Client: What is the starting design, and how does it sit on its target?

The target is a DUF2808 domain-containing protein from Synechocystis: MTRPIPPDLGKIAGLAIASGVALMAFSGDFAMETVVVEAGELRGGVRFFSRPPQLVDSITTFNAVSIPAAKYYFTIALPEQAGEPLDRVVFQQQPNPDPINFYPEQTFAFFGDRHNRGQEIALESVNWDKTAGKITVTFAQAIAPGTIITIGLKPWKNPDVPGVYQFRVFALPPGTNSQAMDLGVARFQFYRGGTW

The binder is a nanobody, numbered sequentially along its chain: QVQLQESGGGLVQAGGSLRLSCAASGTIGRIPAMGWYRQAPGKERELVAGIDSDGDPGYADSVKSRFTISRDNAKNTVYLQMNSLKPEDTAVYYCAAKPDYGSPIRYWGQGTQVTVSS

The two are predicted to dock like this:
């Protein structure tokens, strides 16, 4: 026969010393600092991927300069052993002769890849920093390890100057103290008179 | 393997309109991108318009606002509505299709002549 704990008497747990703390030791041996309870954080409080996500594909739907209907797809594989879910992805334009502008409200994501498109992924936010040439996509729910996803970015149009345009891609786990993982560079080639 | 059948070309006066069609047949499945190229005598073949599997179109600057591309996925057919035609639109128009955006393989039709007289 178990007795319920009265709720008013047992609920001051919020005052527990996280210490950390704990202990006692307190007649002549107080050591409050020695009773630090680790919060379960990785690497001194920094969250990071144990196994990196991989940028496995990147493609534009139209590679002709100036075309306004292109979409840029980026496919990322988050391994089962990633150690953290994927919270957000950053797309950083590298220096280029004709910066590409985006419609952040038309950004989308889905499970799977371009040929095997699954359910759409809800986004919490898309931040377009035009001055930095940077897009940050944050998922409404962090993506579980063992998942392949694709993110679509919608430019105003393809650049007017032909050449190679590069985006450095970063993945981040949840939290304000998380370490970005550099996934490398997506390269797009744009041509005058190009193909699809 | 895909075969493309074009239709709708012809002779038209400047300012007039034509509608080109391209039906794709053959191997099963949705072709991710289809579109139109044109080649005038003495010039290189150039992109006119393309459309992806979601129906999002792209246009060359020289035809933007005058031409409209569309597709009927159930029929694997794309259409090019050409309005306000100009003599410089005179060319052989080729339908093209890609089975995958990253694939080097592109299928071509035989071409259909469009001639715009002054």
């Amino acid at each position: 026969m178990t007795r319920p704990i009265p709720p008013d008497l047992g609920k001051i747990a919020g005052l527990a010393i996280a210490s950390g703390v704990a202990l006692m030791a307190f007649s002549g041996d107080f050591a409050m600092e020695t009773v630090v309870v680790e919060a379960g954080e990785l690497r001194g409080g920094v969250r990071f991927f144990s196994r990196p996500p991989q940028l496995v594909d990147s493609i534009t739907t139209f590679n002709a300069v100036s075309i306004p209907a292109a979409k840029y797809y980026f496919t990322i594989a988050l391994p089962e052993q990633a150690g953290e879910p994927l919270d957000r992805v950053v797309f950083q334009q590298q220096p280029n002769p004709d910066p590409i502008n985006f419609y952040p409200e038309q950004t989308f994501a889905f499970f799977g890849d371009r040929h095997n498109r699954g359910q759409e992924i809800a986004l919490e936010s898309v931040n377009w920093d035009k001055t930095a040439g940077k897009i940050t996509v944050t998922f409404a729910q962090a993506i579980a390890p063992g998942t392949i996803i694709t993110i679509g970015l919608k430019p105003w149009k393809n650049p007017d100057v032909p050449g190679v345009y590069q985006f450095r891609v970063f993945a981040l786990p949840p939290g304000t103290n998380s370490q970005a993982m550099d996934l490398g560079v997506a390269r797009f080639q744009f041509y005058r008179g190009g193909t699809w | 393997q895909v075969q493309l059948q074009e239709s709708g070309g012809g002779l038209v006066q400047a300012g007039g309109s034509l509608r080109l069609s391209c039906a794709a047949s053959g191997t099963i499945g949705r072709i991710p991108a289809m579109g139109w190229y044109r080649q005038a005598p003495g010039k290189e073949r150039e992109l006119v318009a393309g459309i992806d599997s979601d129906g999002d179109p792209g246009y060359a600057d020289s035809v933007k606002s005058r031409f409209t591309i569309s597709r009927d996925n159930a029929k694997n057919t794309v259409y090019l509505q050409m309005n306000s035609l100009k003599p410089e639109d005179t060319a052989v128009y080729y339908c093209a299709a890609k089975p995958d955006y990253g694939s080097p393989i592109r299928y071509w039709g035989q071409g259909t002549q469009v001639t715009v007289s002054s």

Consultant: The model cannot place it on the target with any confidence. All structures here are computed, and each edit's effect is inferred from predictions rather than measured. Each step is compared with the reference, the best design so far.

Client: Does p.Pro32Asp, in CDR1, compromise recognition of the target?

Consultant: No, predicted recognition improves, and this becomes the reference. A pose emerges in which Asp32 forms a salt bridge with the target's Arg114. Proline has no charge to offer, so that pairing plausibly anchors the loop.

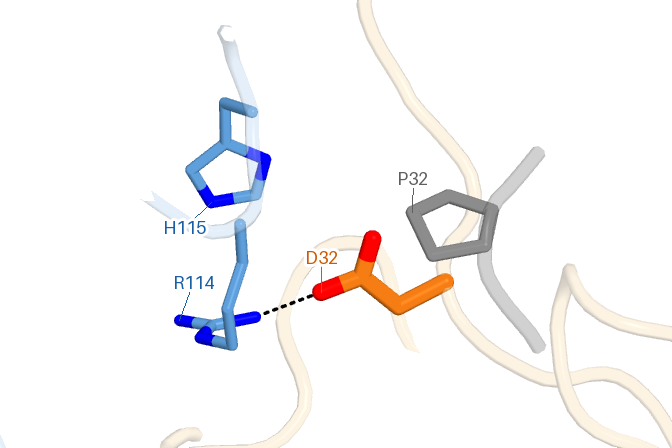
p.Pro32Asp near target Arg114 and His115, with the old side chain gray, the new one orange and target residues blue. Here and below, any dashes link polar atoms that lie close in one sampled model; only those that persist from model to model count as bonds in the text.

Client: For binding, is p.Asp100Glu in CDR3 an upgrade or a downgrade?

Consultant: A predicted downgrade, so Asp100 stays. Aspartate makes a salt bridge with target Arg114 and a hydrogen bond to His115. Glutamate keeps that hydrogen bond and leans against His115, but loses the bridge. Its extra carbon may put the charge out of position.

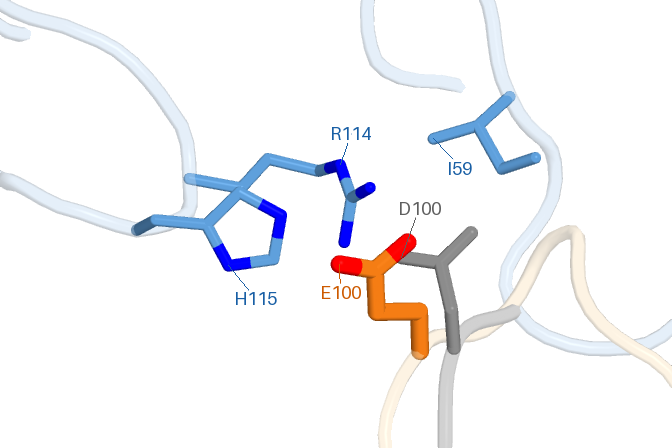
p.Asp100Glu with target Ile59, Arg114 and His115.

Client: In the model, does p.Ala33Val in CDR1 tighten or loosen the complex?

Consultant: It tightens the modelled complex and is carried forward. Alanine only grazes target Trp196, while valine rests against it. The added nonpolar contact apparently outweighs a lost hydrogen bond from the binder's Lys98 to that tryptophan's backbone.

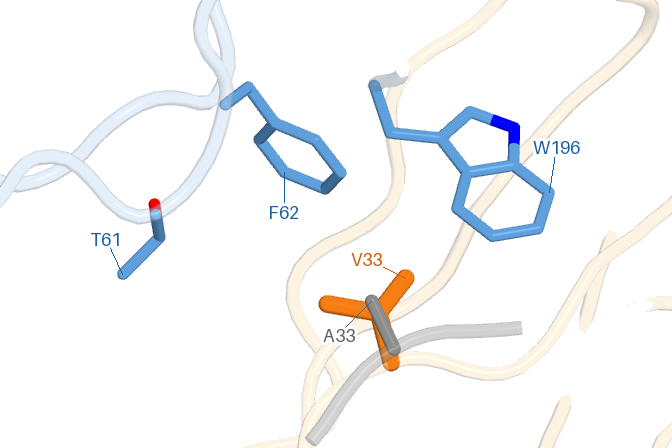
p.Ala33Val with target Thr61, Phe62 and Trp196.

Client: Does p.Pro104Tyr in CDR3 compromise recognition?

Consultant: Yes, predicted recognition suffers badly, and the edit is dropped. Pro104 has no steady contact with the target, yet tyrosine leaves no reliable pose. Contacts don't explain this; proline's rigid ring may hold the loop in shape.

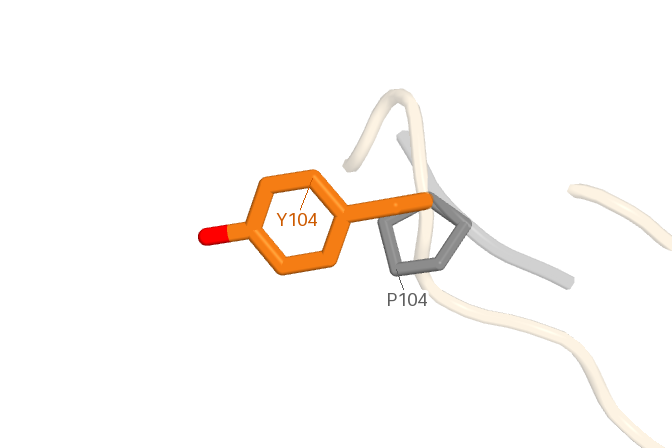
p.Pro104Tyr overlaid on the reference pose, with no target residue close enough to draw.

Client: Is p.Ser103Gly, next door, an upgrade or a downgrade?

Consultant: Neither; the prediction is a sideways move, and the reference stands. Neither serine nor glycine steadily touches the target, so the hydroxyl seems dispensable.

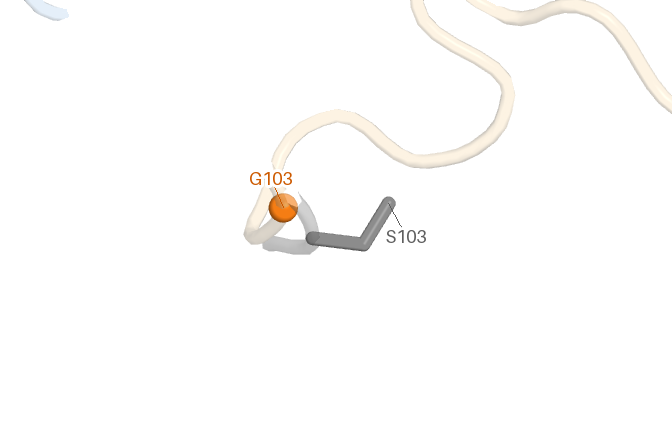
p.Ser103Gly, with no target residue close enough to draw.

Client: Does p.Ala96Leu, at the base of CDR3, tighten or loosen the complex?

Consultant: It loosens the modelled complex, so Ala96 remains. Both side chains meet target Trp196. With leucine, however, binder Ala49 loses its backbone hydrogen bond to Trp196, and binder Ile105 loses contact with Thr195 and Trp196. The extra bulk probably displaces the target's tail.

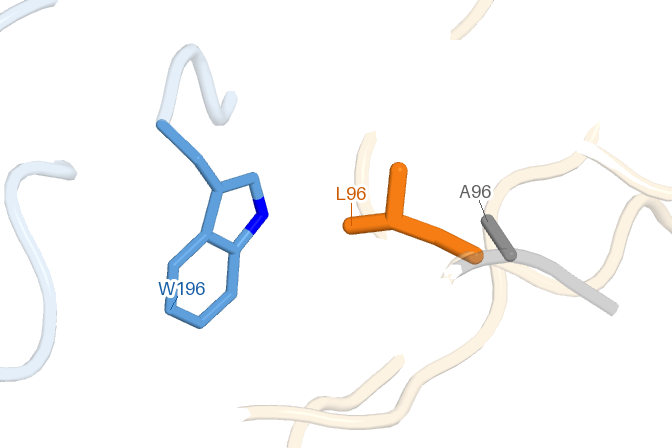
p.Ala96Leu with target Trp196.

Client: Does p.Asp100Gly compromise recognition?

Consultant: Yes, severely in the prediction, and it is set aside. In this reference, Asp100 only brushes target Ile59 and Arg114, yet glycine leaves the pose uncertain. Since glutamate also falls short, a short acidic side chain may suit both the loop's shape and the nearby positive charge.

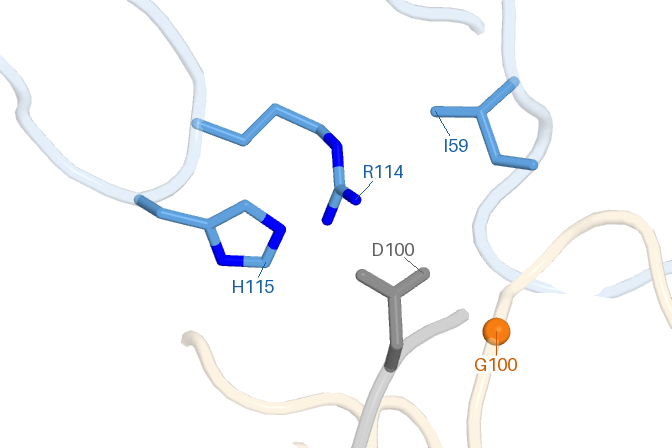
p.Asp100Gly with target Ile59, Arg114 and His115.

Client: Are p.Ala96Tyr and p.Lys98Gln together, both in CDR3, an upgrade or a downgrade?

Consultant: A large predicted downgrade; neither is kept. Tyr96 only skims target Trp196, where alanine sits snugly. Lys98 lightly touches Thr195 and Trp196, and Gln98 only the latter. The binder's Ala49 and Ile105 lose the same contacts as with Leu96, suggesting crowding again, though the two edits' effects cannot be separated.

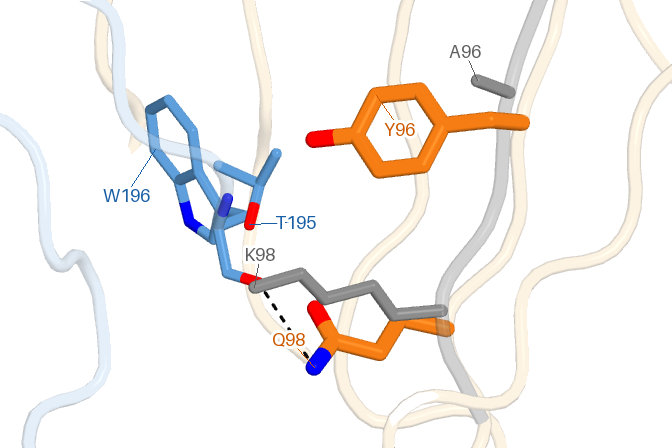
p.Ala96Tyr and p.Lys98Gln with target Thr195 and Trp196.

Client: Does p.Pro57Ile in CDR2, combined with p.Ser103Gly, tighten or loosen the complex?

Consultant: The pair tightens the modelled complex, and both enter the reference. Gly103 still makes no steady contact and is neutral alone, which points to Ile57. Its effect looks indirect: proline grazes target Phe62 and Ala69, isoleucine only Ala69. Meanwhile, binder Tyr37 gains a hydrogen bond to the backbone of target Gly194, and binder Asp52 trades its Lys71 salt bridge for contact with Phe62. Removing proline may let CDR2 resettle.

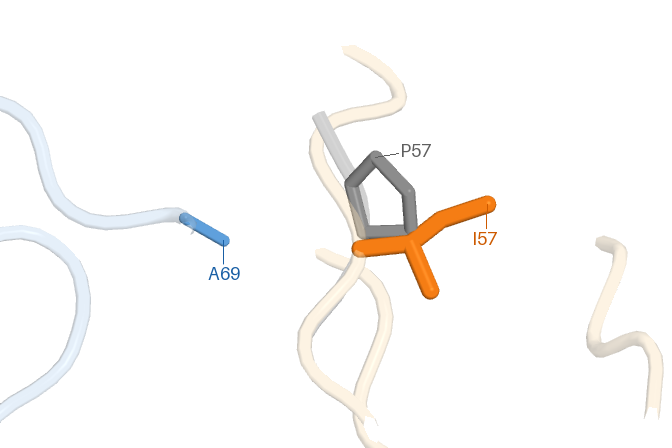
p.Pro57Ile with target Ala69.

Client: Does p.Tyr101Gln in CDR3 compromise recognition?

Consultant: Yes, predicted recognition falls sharply, so Tyr101 stays. Its ring lies against Ile59 and Thr61 of the target, and with glutamine no dependable pose remains. A flexible polar side chain probably cannot replace that broad, flat surface.

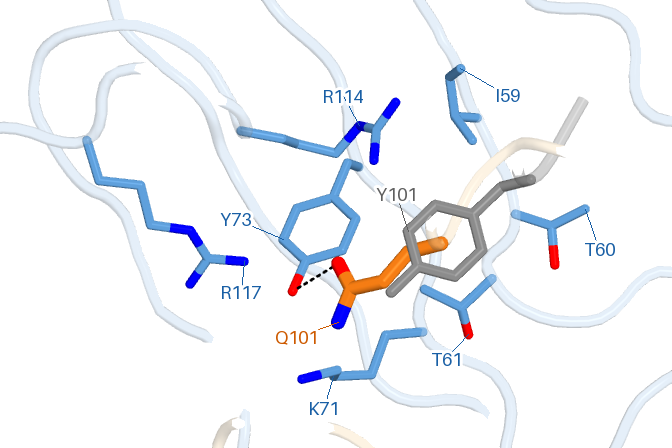
p.Tyr101Gln with target residues including Ile59, Thr61, Tyr73 and Arg114.

Client: Is p.Gly50Leu in CDR2 an upgrade or a downgrade?

Consultant: A steep downgrade in predicted binding, and Gly50 remains. Glycine hardly reaches target Phe62 and Trp196; leucine presses against both and Ala69, and binder Asp52 regains its Lys71 bridge. But binder Tyr37 loses its contact with Gly194 and its hydrogen bonds to the backbone of Gly194 and Thr195. Leucine seems to gain contacts by pushing the target's tail aside.

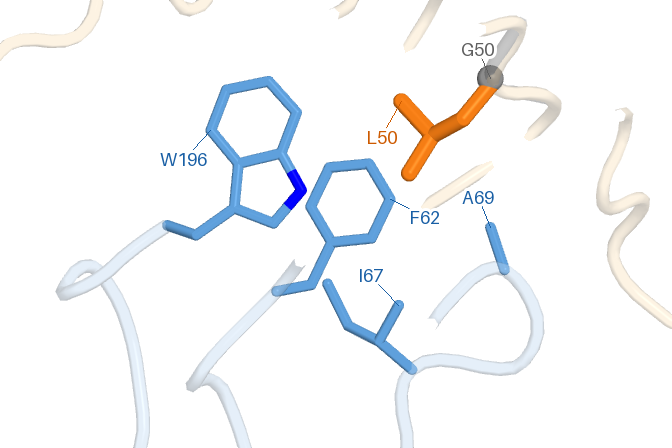
p.Gly50Leu with target Phe62, Ile67, Ala69 and Trp196, the old binder overlaid on the new pose.

Client: Do p.Asp54Glu and p.Gly58Ala, both in CDR2, tighten or loosen the complex?

Consultant: They tighten it in the model and form the new reference. Glu54 keeps aspartate's salt bridge to target Lys71 and also reaches Tyr73, hydrogen-bonding to it and resting against it. Gly58 merely skirts Phe62, Ile67 and Ala69, whereas alanine's methyl nestles against the first two. Either edit, or both, could supply the gain.

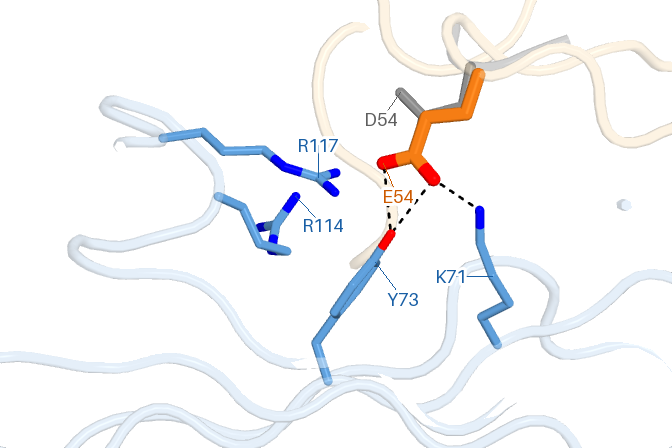
p.Asp54Glu with target Lys71, Tyr73, Arg114 and Arg117.

Client: On this reference, does p.Pro104Tyr compromise recognition?

Consultant: Yes, the predicted loss is again large, and proline stays. It still has no lasting target contact, yet tyrosine leaves the binder without a trustworthy placement. That fits a structural role within CDR3.

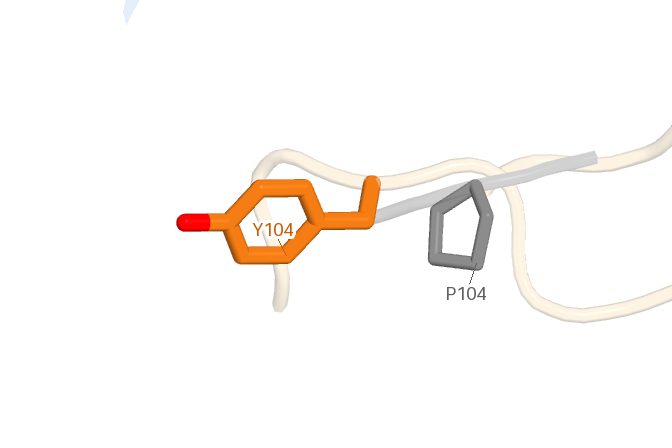
p.Pro104Tyr, with no target residue close enough to draw.

Client: Is p.Asp56Phe in CDR2, with p.Gly102Asp in CDR3, an upgrade or a downgrade?

Consultant: A major predicted downgrade, leaving the reference unchanged. Phe56 lies against target Lys71 but cannot make aspartate's salt bridge. Asp102 puts a charge against nonpolar Ile59, which glycine only brushes. Both look like chemical mismatches, and either could be responsible.

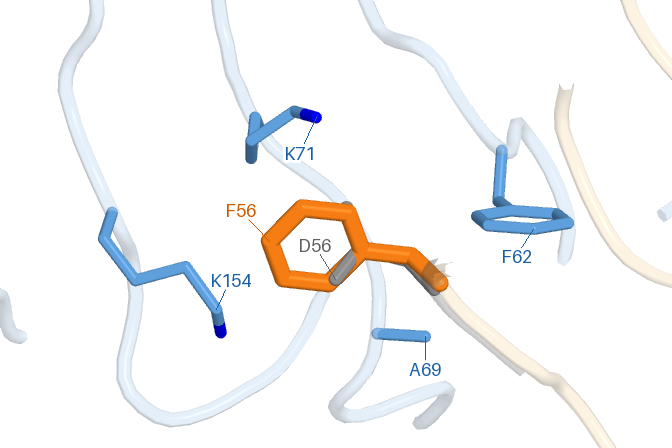
p.Asp56Phe with target Phe62, Ala69, Lys71 and Lys154.

Client: Do p.Arg30Lys in CDR1 and p.Asp52Phe in CDR2 tighten or loosen the complex?

Consultant: They greatly loosen the modelled complex, and both are discarded. Arg30 hydrogen-bonds to target His115 and lies along it, while Asp52 contacts Phe62. The variant has no convincing pose. Lysine lacks arginine's flat tip, and phenylalanine may be too bulky, but neither is tested alone.

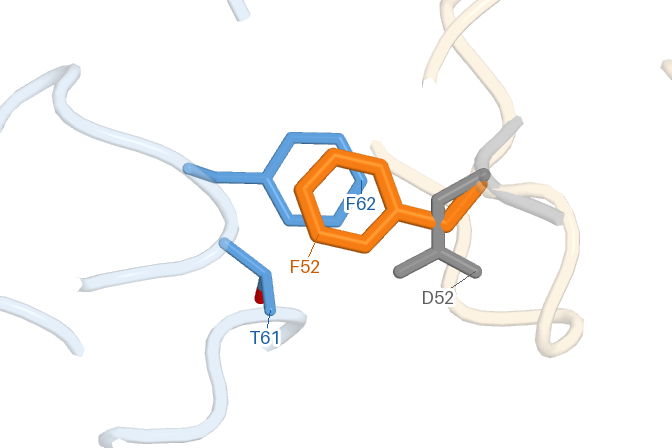
p.Asp52Phe overlaid on the reference pose, with target Thr61 and Phe62.

Client: Does combining p.Asp100Glu with p.Pro104Tyr compromise recognition?

Consultant: Yes, predicted recognition is heavily compromised, and the reference holds. Asp100 here just touches target His115 and Pro104 has no steady partner, but the variant cannot be placed confidently. Tyr104 alone does as much, so glutamate's share is unclear.

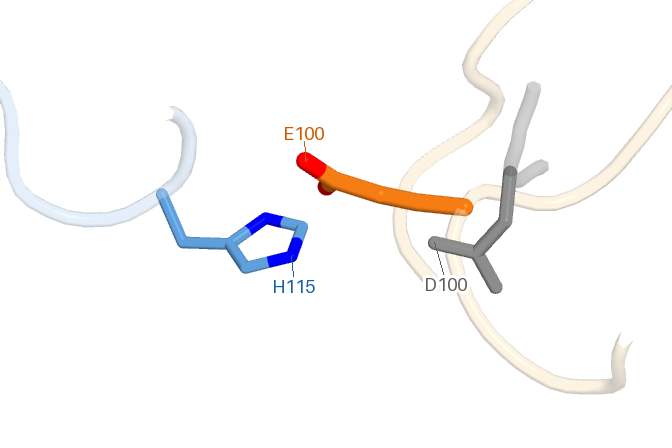
p.Asp100Glu with target His115.

Client: Which design is best overall?

Consultant: The one carrying p.Pro32Asp, p.Ala33Val, p.Asp54Glu, p.Pro57Ile, p.Gly58Ala and p.Ser103Gly. It is predicted to bind far better than the start, with a confidently modelled interface.

Its sequence is: QVQLQESGGGLVQAGGSLRLSCAASGTIGRIDVMGWYRQAPGKERELVAGIDSEGDIAYADSVKSRFTISRDNAKNTVYLQMNSLKPEDTAVYYCAAKPDYGGPIRYWGQGTQVTVSS

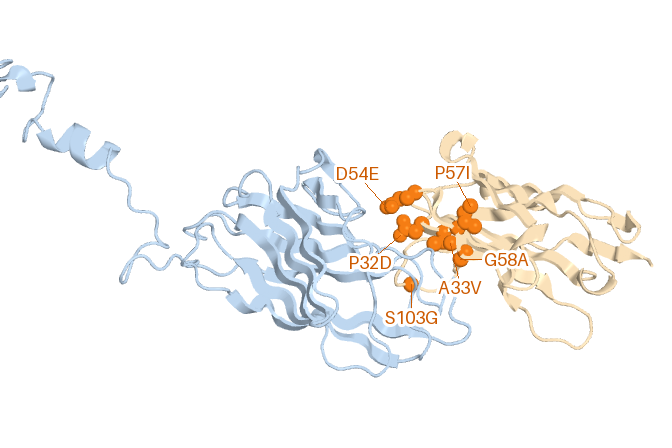
The final complex, with the target pale blue, the binder pale orange and side chains that differ from the start as orange spheres.

Client: What does this target want from a binder?

Consultant: The predictions favor a close nonpolar cradle for the target's terminal Trp196, built from binder Val33, Tyr37, Leu47, Ala96 and Ile105. They favor acids facing its positive charges: Asp32 for Arg114, and Glu54 and Asp56 for Lys71, with Glu54 also reaching Tyr73. Tyr101's ring covers target Ile59, Thr61 and Arg114, binder Arg30 meets His115, and binder Asp52 and Ala58 sit against Phe62.

They disfavor bulk at binder positions 50 and 96, where the target's tail seems to need room, and giving up the aromatic ring at 101. They also favor keeping the binder's Asp100 and Pro104, which appear to matter despite little or no direct contact in the final design.